# A helical minibinder against a YlxR family protein

The starting design is a helical minibinder of 82 residues that sits against a YlxR family protein from Eubacteriales. Its first and second helices meet the target's N-terminal stretch, while its fifth lies across a patch rich in arginine and lysine.

Target sequence: MIYLEMTKNKTFERKCVACRSFHNKYEMLRLAKTEEGVFIDKDQKIQGRGSYVCNNEECINHAIEKNLFKKSLKCNIDNETLEELRNVKKE

Starting design: EEEELELFFLLLLDMFERDPQGFSLFLYENYGLPPSEYRRLRRSEFRRWRRRFRRAIRNGDEDIDYNDFMDDFENYIFRFIQ

Co-folded model of the target and the binder:
């Protein structure tokens, strides 16, 4: 059986809304849609529709410039949230 | 690429029935689900997710996102973890 080889963290892969590549979700930033709006989900615990972006300037700026979070979450994103996202500490 | 991850998820959902011991180990190693809690998982939920996901792939429906399926799966497993 090769099921154990299937456990190589593939379930933690998520698709970046900007570059469209798969990366470990814990290396990415998540925006989550709630009843009160869209927020940066720093602990990745907010239930609901989410959107993932690589934690780097290129992907973040691309997603903001092209309104990719709006398309992904199907709602408008406050400029305050987008600016907070631009200022997240890069690793 | 994305197709490989889609196949991985379909195989993972089938694993519950075809290799329950391996699936239990996978859940313990990746999510921390104690093997003693494995019996609480419901076969019908995994069959439903497999049918939904297979239909979405077949139809090429971009509204049904891999990220959404994986988030739903994880949320279900975490219900059985303190």
């Amino acid at each position: 059986m090769i099921y154990l080889e299937m456990t190589k963290n593939k379930t933690f892969e998520r698709k970046c809304v900007a570059c469209r590549s798969f990366h470990n979700k814990y290396e990415m930033l998540r925006l989550a849609k709630t009843e009160e709006g869209v927020f940066i989900d720093k602990d990745q615990k907010i239930q609901g529709r989410g959107s993932y972006v690589c934690n780097n300037e290129e992907c973040i700026n691309h997603a903001i410039e092209k309104n990719l979070f709006k398309k992904s979450l199907k709602c408008n994103i406050d400029n305050e949230t987008l600016e907070e996202l631009r200022n997240v500490k890069k690793e | 690429e994305e197709e490989e991850l889609e196949l991985f998820f379909l195989l993972l959902l089938d694993m519950f029935e075809r290799d329950p011991q391996g699936f239990s180990l996978f859940l313990y190693e990746n999510y921390g689900l104690p093997p003693s809690e494995y019996r609480r998982l419901r076969r019908s939920e995994f069959r439903r997710w497999r049918r939904r996901f297979r239909r979405a792939i077949r139809n090429g429906d971009e509204d049904i996102d891999y990220n959404d399926f994986m988030d739903d799966f994880e949320n279900y497993i975490f219900r059985f973890i303190q």

The structures are computed, and the effect of each change on binding is likewise predicted rather than measured.

Helix 5 of the binder presents a row of acids: D68 pairs with target R49, D71 with target R14 and R30, and E74 with target R14 and K25. Nearby, binder N67 hydrogen-bonds to the backbone of target K15. On helix 1, E2 forms a salt bridge with that same lysine, and L5 rests against target K10, E13 and F22. Helix 2 brings N30 and Y31 alongside target F12.

Each trial modifies the best design so far, called the parent, and is compared with it. All changes are in the binder.

## Helices 2 and 5 beside target F12 and R14

Trial 1 makes the change N30Y, and the modelled interaction stays about the same. The asparagine on helix 2 lies against target F12, and the larger tyrosine keeps that contact while also reaching target K8. Touching more of this loop brings no evident benefit, so the starting design remains the parent.

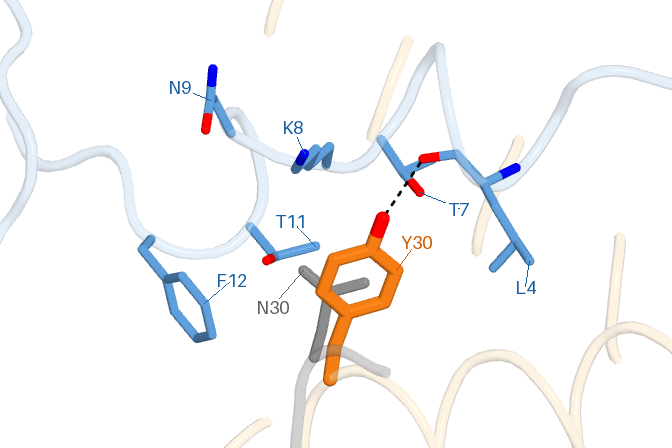
N30Y near target K8, N9, T11 and F12, with the old side chain in gray, the new one in orange and target residues in blue. Here and below, any dashes link polar atoms that lie close in one sampled model; only those that persist from model to model count as bonds in the text.

Trial 2, E1D+E74D, comes out ahead in the prediction. Binder position 1 has no lasting contact with the target as either acid. At position 74, the shorter aspartate retains the salt bridges to target R14 and K25 and also settles against target F12, while binder M70 gains a backbone hydrogen bond to target R14. A shorter acid may let helix 5 fit the basic patch more snugly, although neither change is tested alone. Both are carried forward.

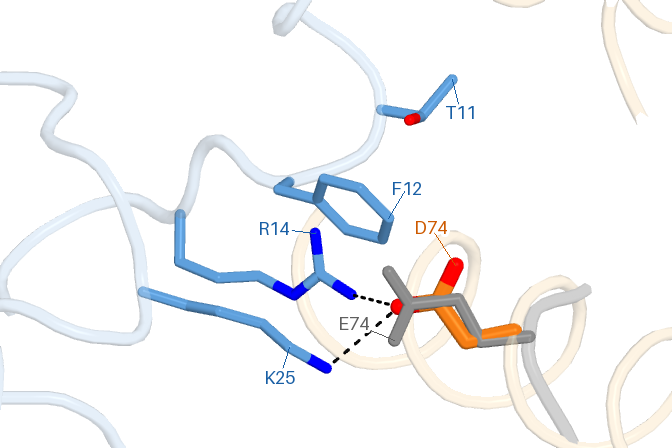
E74D with target T11, F12, R14 and K25.

With N67D in trial 3, the modelled interaction gets weaker. The asparagine fits against target R14, K15 and Y52 and hydrogen-bonds to the K15 backbone. Aspartate keeps a bond to that backbone, but its packing shrinks to R14, and binder Y66 loses touch with target F22. New contacts from binder D71 to target K25 and binder F78 to target F12 do not compensate. An amide can both donate and accept hydrogen bonds, whereas a carboxylate only accepts, which may make asparagine the better fit even in these basic surroundings.

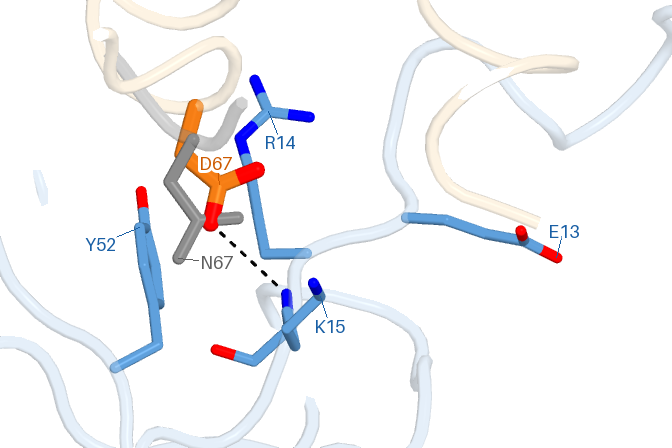
N67D among target E13, R14, K15 and Y52.

## Helix 1 and the face of helix 5

Trial 4 introduces E2Q+L5E and finishes level with the parent in the prediction. Glutamine at position 2 replaces the salt bridge to target K15 with a hydrogen bond and gives up contact with target F22. Glutamate at position 5 lies against target K10 and F22, as leucine does, and adds a salt bridge to K10, but it also brings a negative charge close to target E13. The gains and costs may cancel, and the pair is not kept.

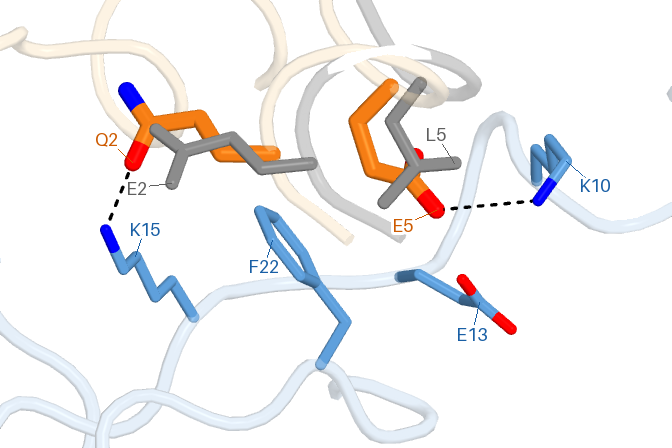
E2Q+L5E with target K10, E13, K15 and F22.

In trial 5, N67E+M70P, the modelled interaction gets much weaker. In the parent, N67 bonds to the backbone of target K15, and M70 lies against target T11 and R14. The variant cannot be placed reliably on the target, so its contacts are unknown. Proline lacks the backbone NH that a helix uses for hydrogen bonding and may distort helix 5, while glutamate adds length and charge where aspartate has already fared poorly. Either change, or both, could be responsible.

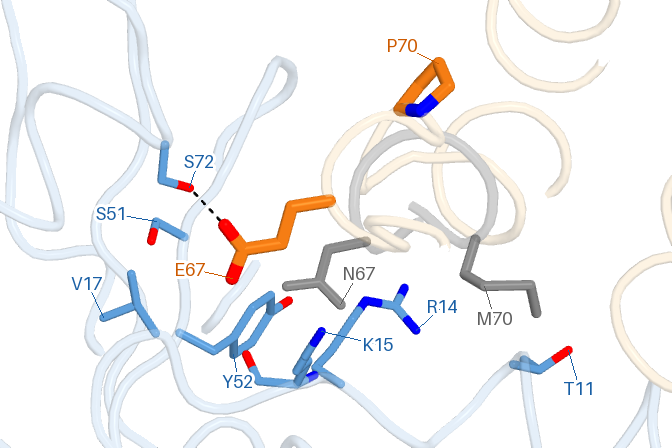
N67E+M70P, with target residues including T11, R14, K15 and Y52.

Trial 6 tests F9L, which leaves the prediction essentially unchanged. Neither phenylalanine nor leucine at this helix 1 position holds a consistent contact with the target. Binder L11 picks up a contact with target Y3, to no clear effect, and the parent keeps F9.

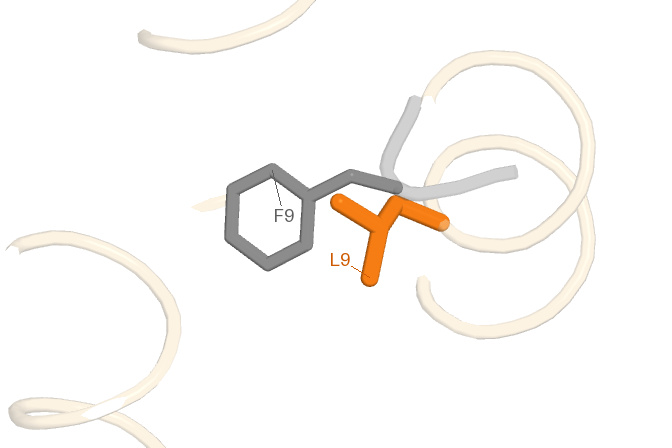
F9L, with no target residue close enough to be drawn.

Trial 7 combines D68Q+D74G and comes out far behind in the prediction. Glutamine at position 68 loses the salt bridge to target R49 and only grazes that loop. Glycine at position 74 has no side chain to meet target F12, R14 or K25, and it generally destabilizes helices. The binder also shifts, so that its F26 leaves target L4 and its Y31 leaves target T11 and F12. The disturbance thus extends to helix 2, but this trial alone cannot divide the loss between the two changes.

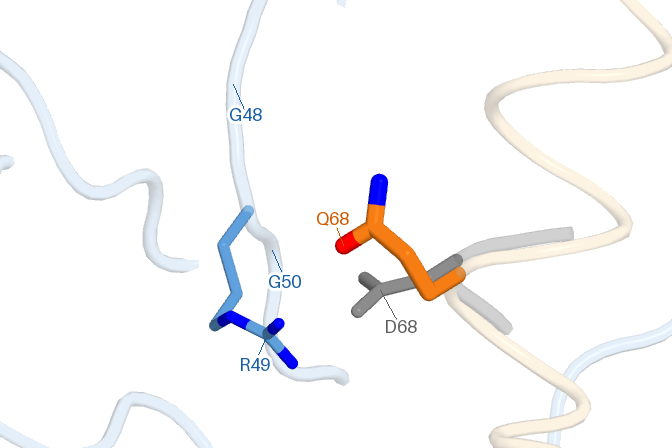
D68Q, one of the changes in trial 7, beside target G48, R49 and G50.

The modelled interaction gets weaker in trial 8, which makes the single change E2Y. The glutamate pairs with target K15 and leans against target F22, whereas tyrosine finds no stable partner. Elsewhere, binder Y31 loses its hydrogen bond to target T11, although binder N30 and Y66 gain contacts with target F12 and the K10 backbone, respectively. Glutamine in trial 4 still bonds to target K15 and is tolerated in that pairing, so a polar link to this lysine may matter more than the charge itself.

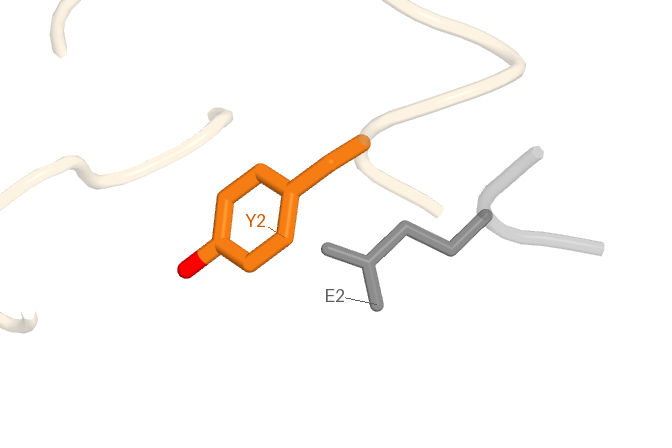
E2Y, with the old binder laid onto the new pose and no target residue near enough to be drawn.

Trial 9, D68L+M70L, makes no appreciable difference to the modelled interaction. Leucine at position 70 reproduces the contacts of methionine, lying against target T11 and R14 and keeping the backbone hydrogen bond to R14. Leucine at position 68 abandons the salt bridge to target R49, and binder F26 parts from target L4. That bridge therefore looks dispensable, perhaps because charge pairs on a loop often compete with water. The parent is retained.

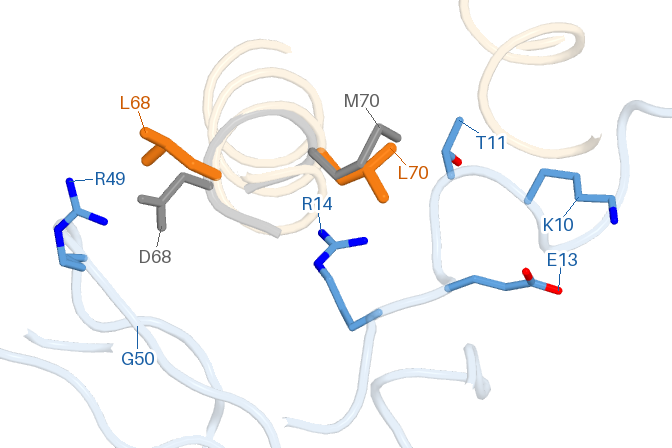
D68L+M70L with target residues including T11, R14, R49 and G50.

Trial 10 makes D68Q alone, and the prediction is about even with the parent. The salt bridge to target R49 again gives way to a glancing contact, while binder F9 and F78 gain contacts with target T11 and F12, respectively. The change is not kept, but it clarifies trial 7. Since D68Q is tolerated by itself, the large loss there most likely comes from D74G, alone or in combination with it.

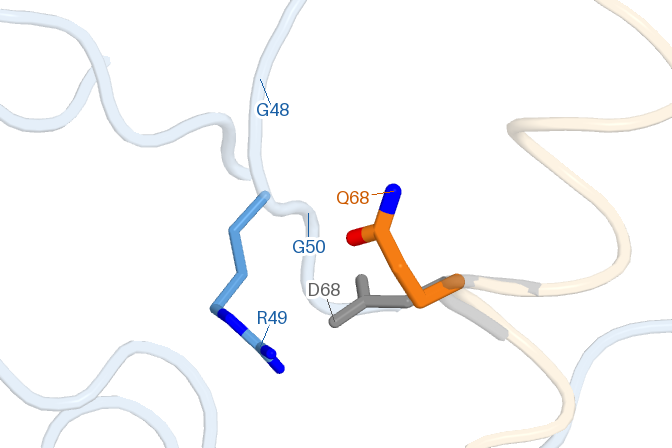
D68Q beside target G48, R49 and G50.

## The target's N-terminal loop and neighbouring strands

In trial 11, L12A+N30M comes out behind in the prediction. Binder L12 only brushes target T11, and alanine loses even that. Methionine at position 30 turns light contact with target N9 and F12 into packing against K8 and F12, while binder Y31 loses its hydrogen bond to target T11. Tyrosine at position 30 makes similar contacts without penalty in trial 1, which casts some suspicion on L12A, perhaps through poorer packing within the binder. Neither change is isolated, however, and both are dropped.

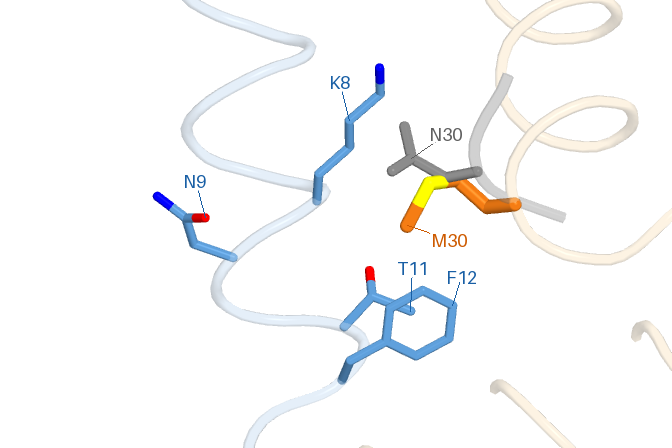
N30M with target K8, N9, T11 and F12.

Trial 12 makes the change L5H, and the modelled interaction gets much stronger. Histidine preserves the packing of leucine against target K10 and F22 and adds a hydrogen bond to target E13. The gain comes even though binder E2 loses contact with target F22 and binder Y31 loses its bond to target T11.

The three residues seen at position 5 suggest a reason. Leucine packs but offers nothing polar to target E13. Glutamate, tried alongside E2Q, packs but confronts it with a like charge. Histidine supplies both a flat ring and a hydrogen-bond donor, which appears to suit this partly aromatic, partly charged site. L5H joins E1D+E74D in the parent.

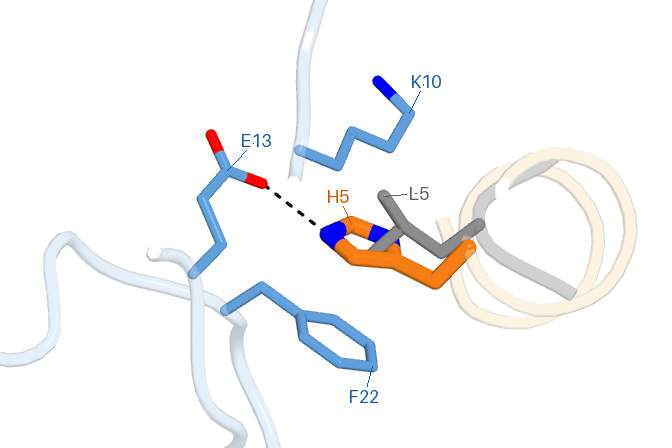
L5H with target K10, E13 and F22.

Trial 13, D71G, falls far behind in the prediction. The aspartate forms salt bridges with target R14 and R30, and it both touches and hydrogen-bonds to target Y52. Glycine leaves only a faint contact with R14, and new packing between binder H5 and target E13 does not make up for it. The loss probably reflects the removal of a carboxylate that ties several target side chains together, possibly compounded by a more flexible helix. D71 stays.

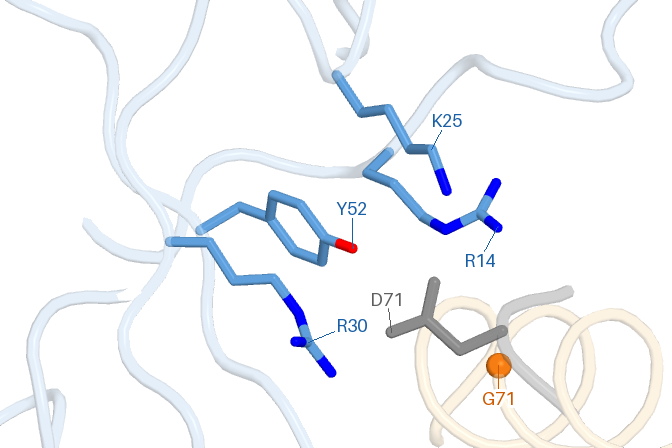
D71G among target R14, K25, R30 and Y52.

## Helix 2, helix 4 and the tip of helix 5

With Q21R in trial 14, the modelled interaction holds steady. Neither side chain at this helix 2 position engages the target consistently, so the added positive charge seems to have little to act on. Binder F8 gains a contact with target L4, but the parent is not replaced.

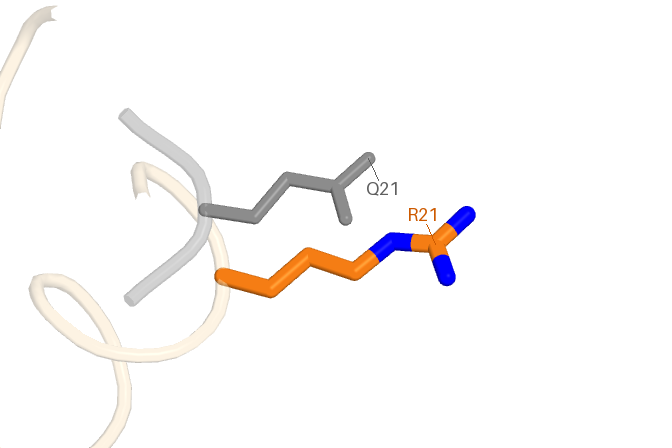
Q21R, with no target residue within drawing range.

Trial 15 introduces S44F and comes out behind in the prediction. Position 44 lies on helix 4 and has no persistent target contact as serine or as phenylalanine. The contacts do not explain this result, and the change is discarded.

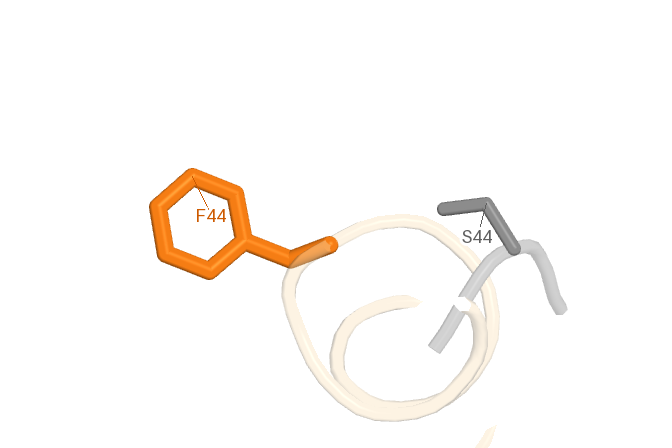
S44F, with the old binder laid onto the new pose and no target residue close enough to appear.

Trial 16, I81V, leaves the modelled interaction much as it is. The change trims a branched hydrophobic side chain at the end of helix 5, where neither version holds on to the target. The parent keeps I81.

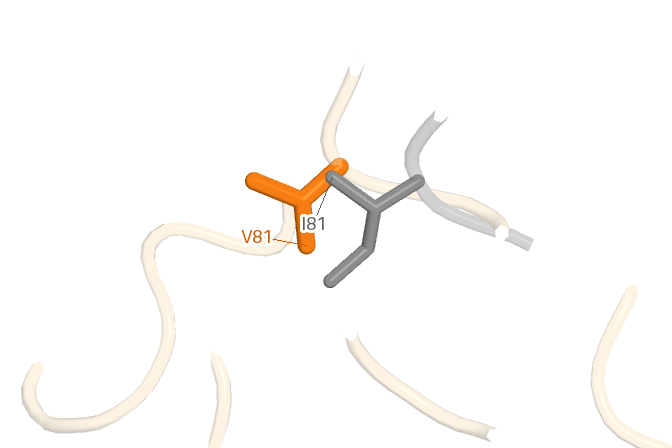
I81V, with no target residue near enough to be shown.

## The resulting interface

The best design is the one from trial 12, carrying E1D+L5H+E74D. It comes out far ahead of the starting design in the prediction, and its interface is modelled with confidence.

Final design: DEEEHELFFLLLLDMFERDPQGFSLFLYENYGLPPSEYRRLRRSEFRRWRRRFRRAIRNGDEDIDYNDFMDDFDNYIFRFIQ

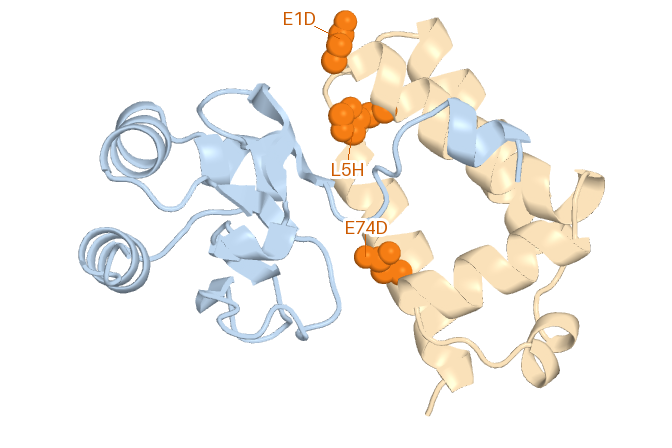
The whole final complex, with the target in pale blue, the binder in pale orange and the side chains of E1D+L5H+E74D as orange spheres.

The predictions favor a binder that meets the target's basic patch with precisely placed acids on helix 5. Binder D71 engages target R14, R30 and Y52, and an acid at position 74, probably best as aspartate, pairs with target R14 and K25. Position 67 does better as a neutral asparagine against the target K15 backbone. Position 70 appears to accept methionine or leucine against target T11 and R14, and the acid at position 68 is optional.

On helix 1, the predictions favor histidine at position 5, where it can lie against target K10 and F22 while bonding to E13, and a polar side chain at position 2 that reaches target K15. Extra bulk at binder position 30 shows no benefit. The changes to avoid are glycine at 71, aspartate at 67, tyrosine at 2 and, for unclear reasons, phenylalanine at 44. The paired trials also argue against glycine at 74 and, less certainly, against proline at 70, glutamate at 67 and alanine at 12.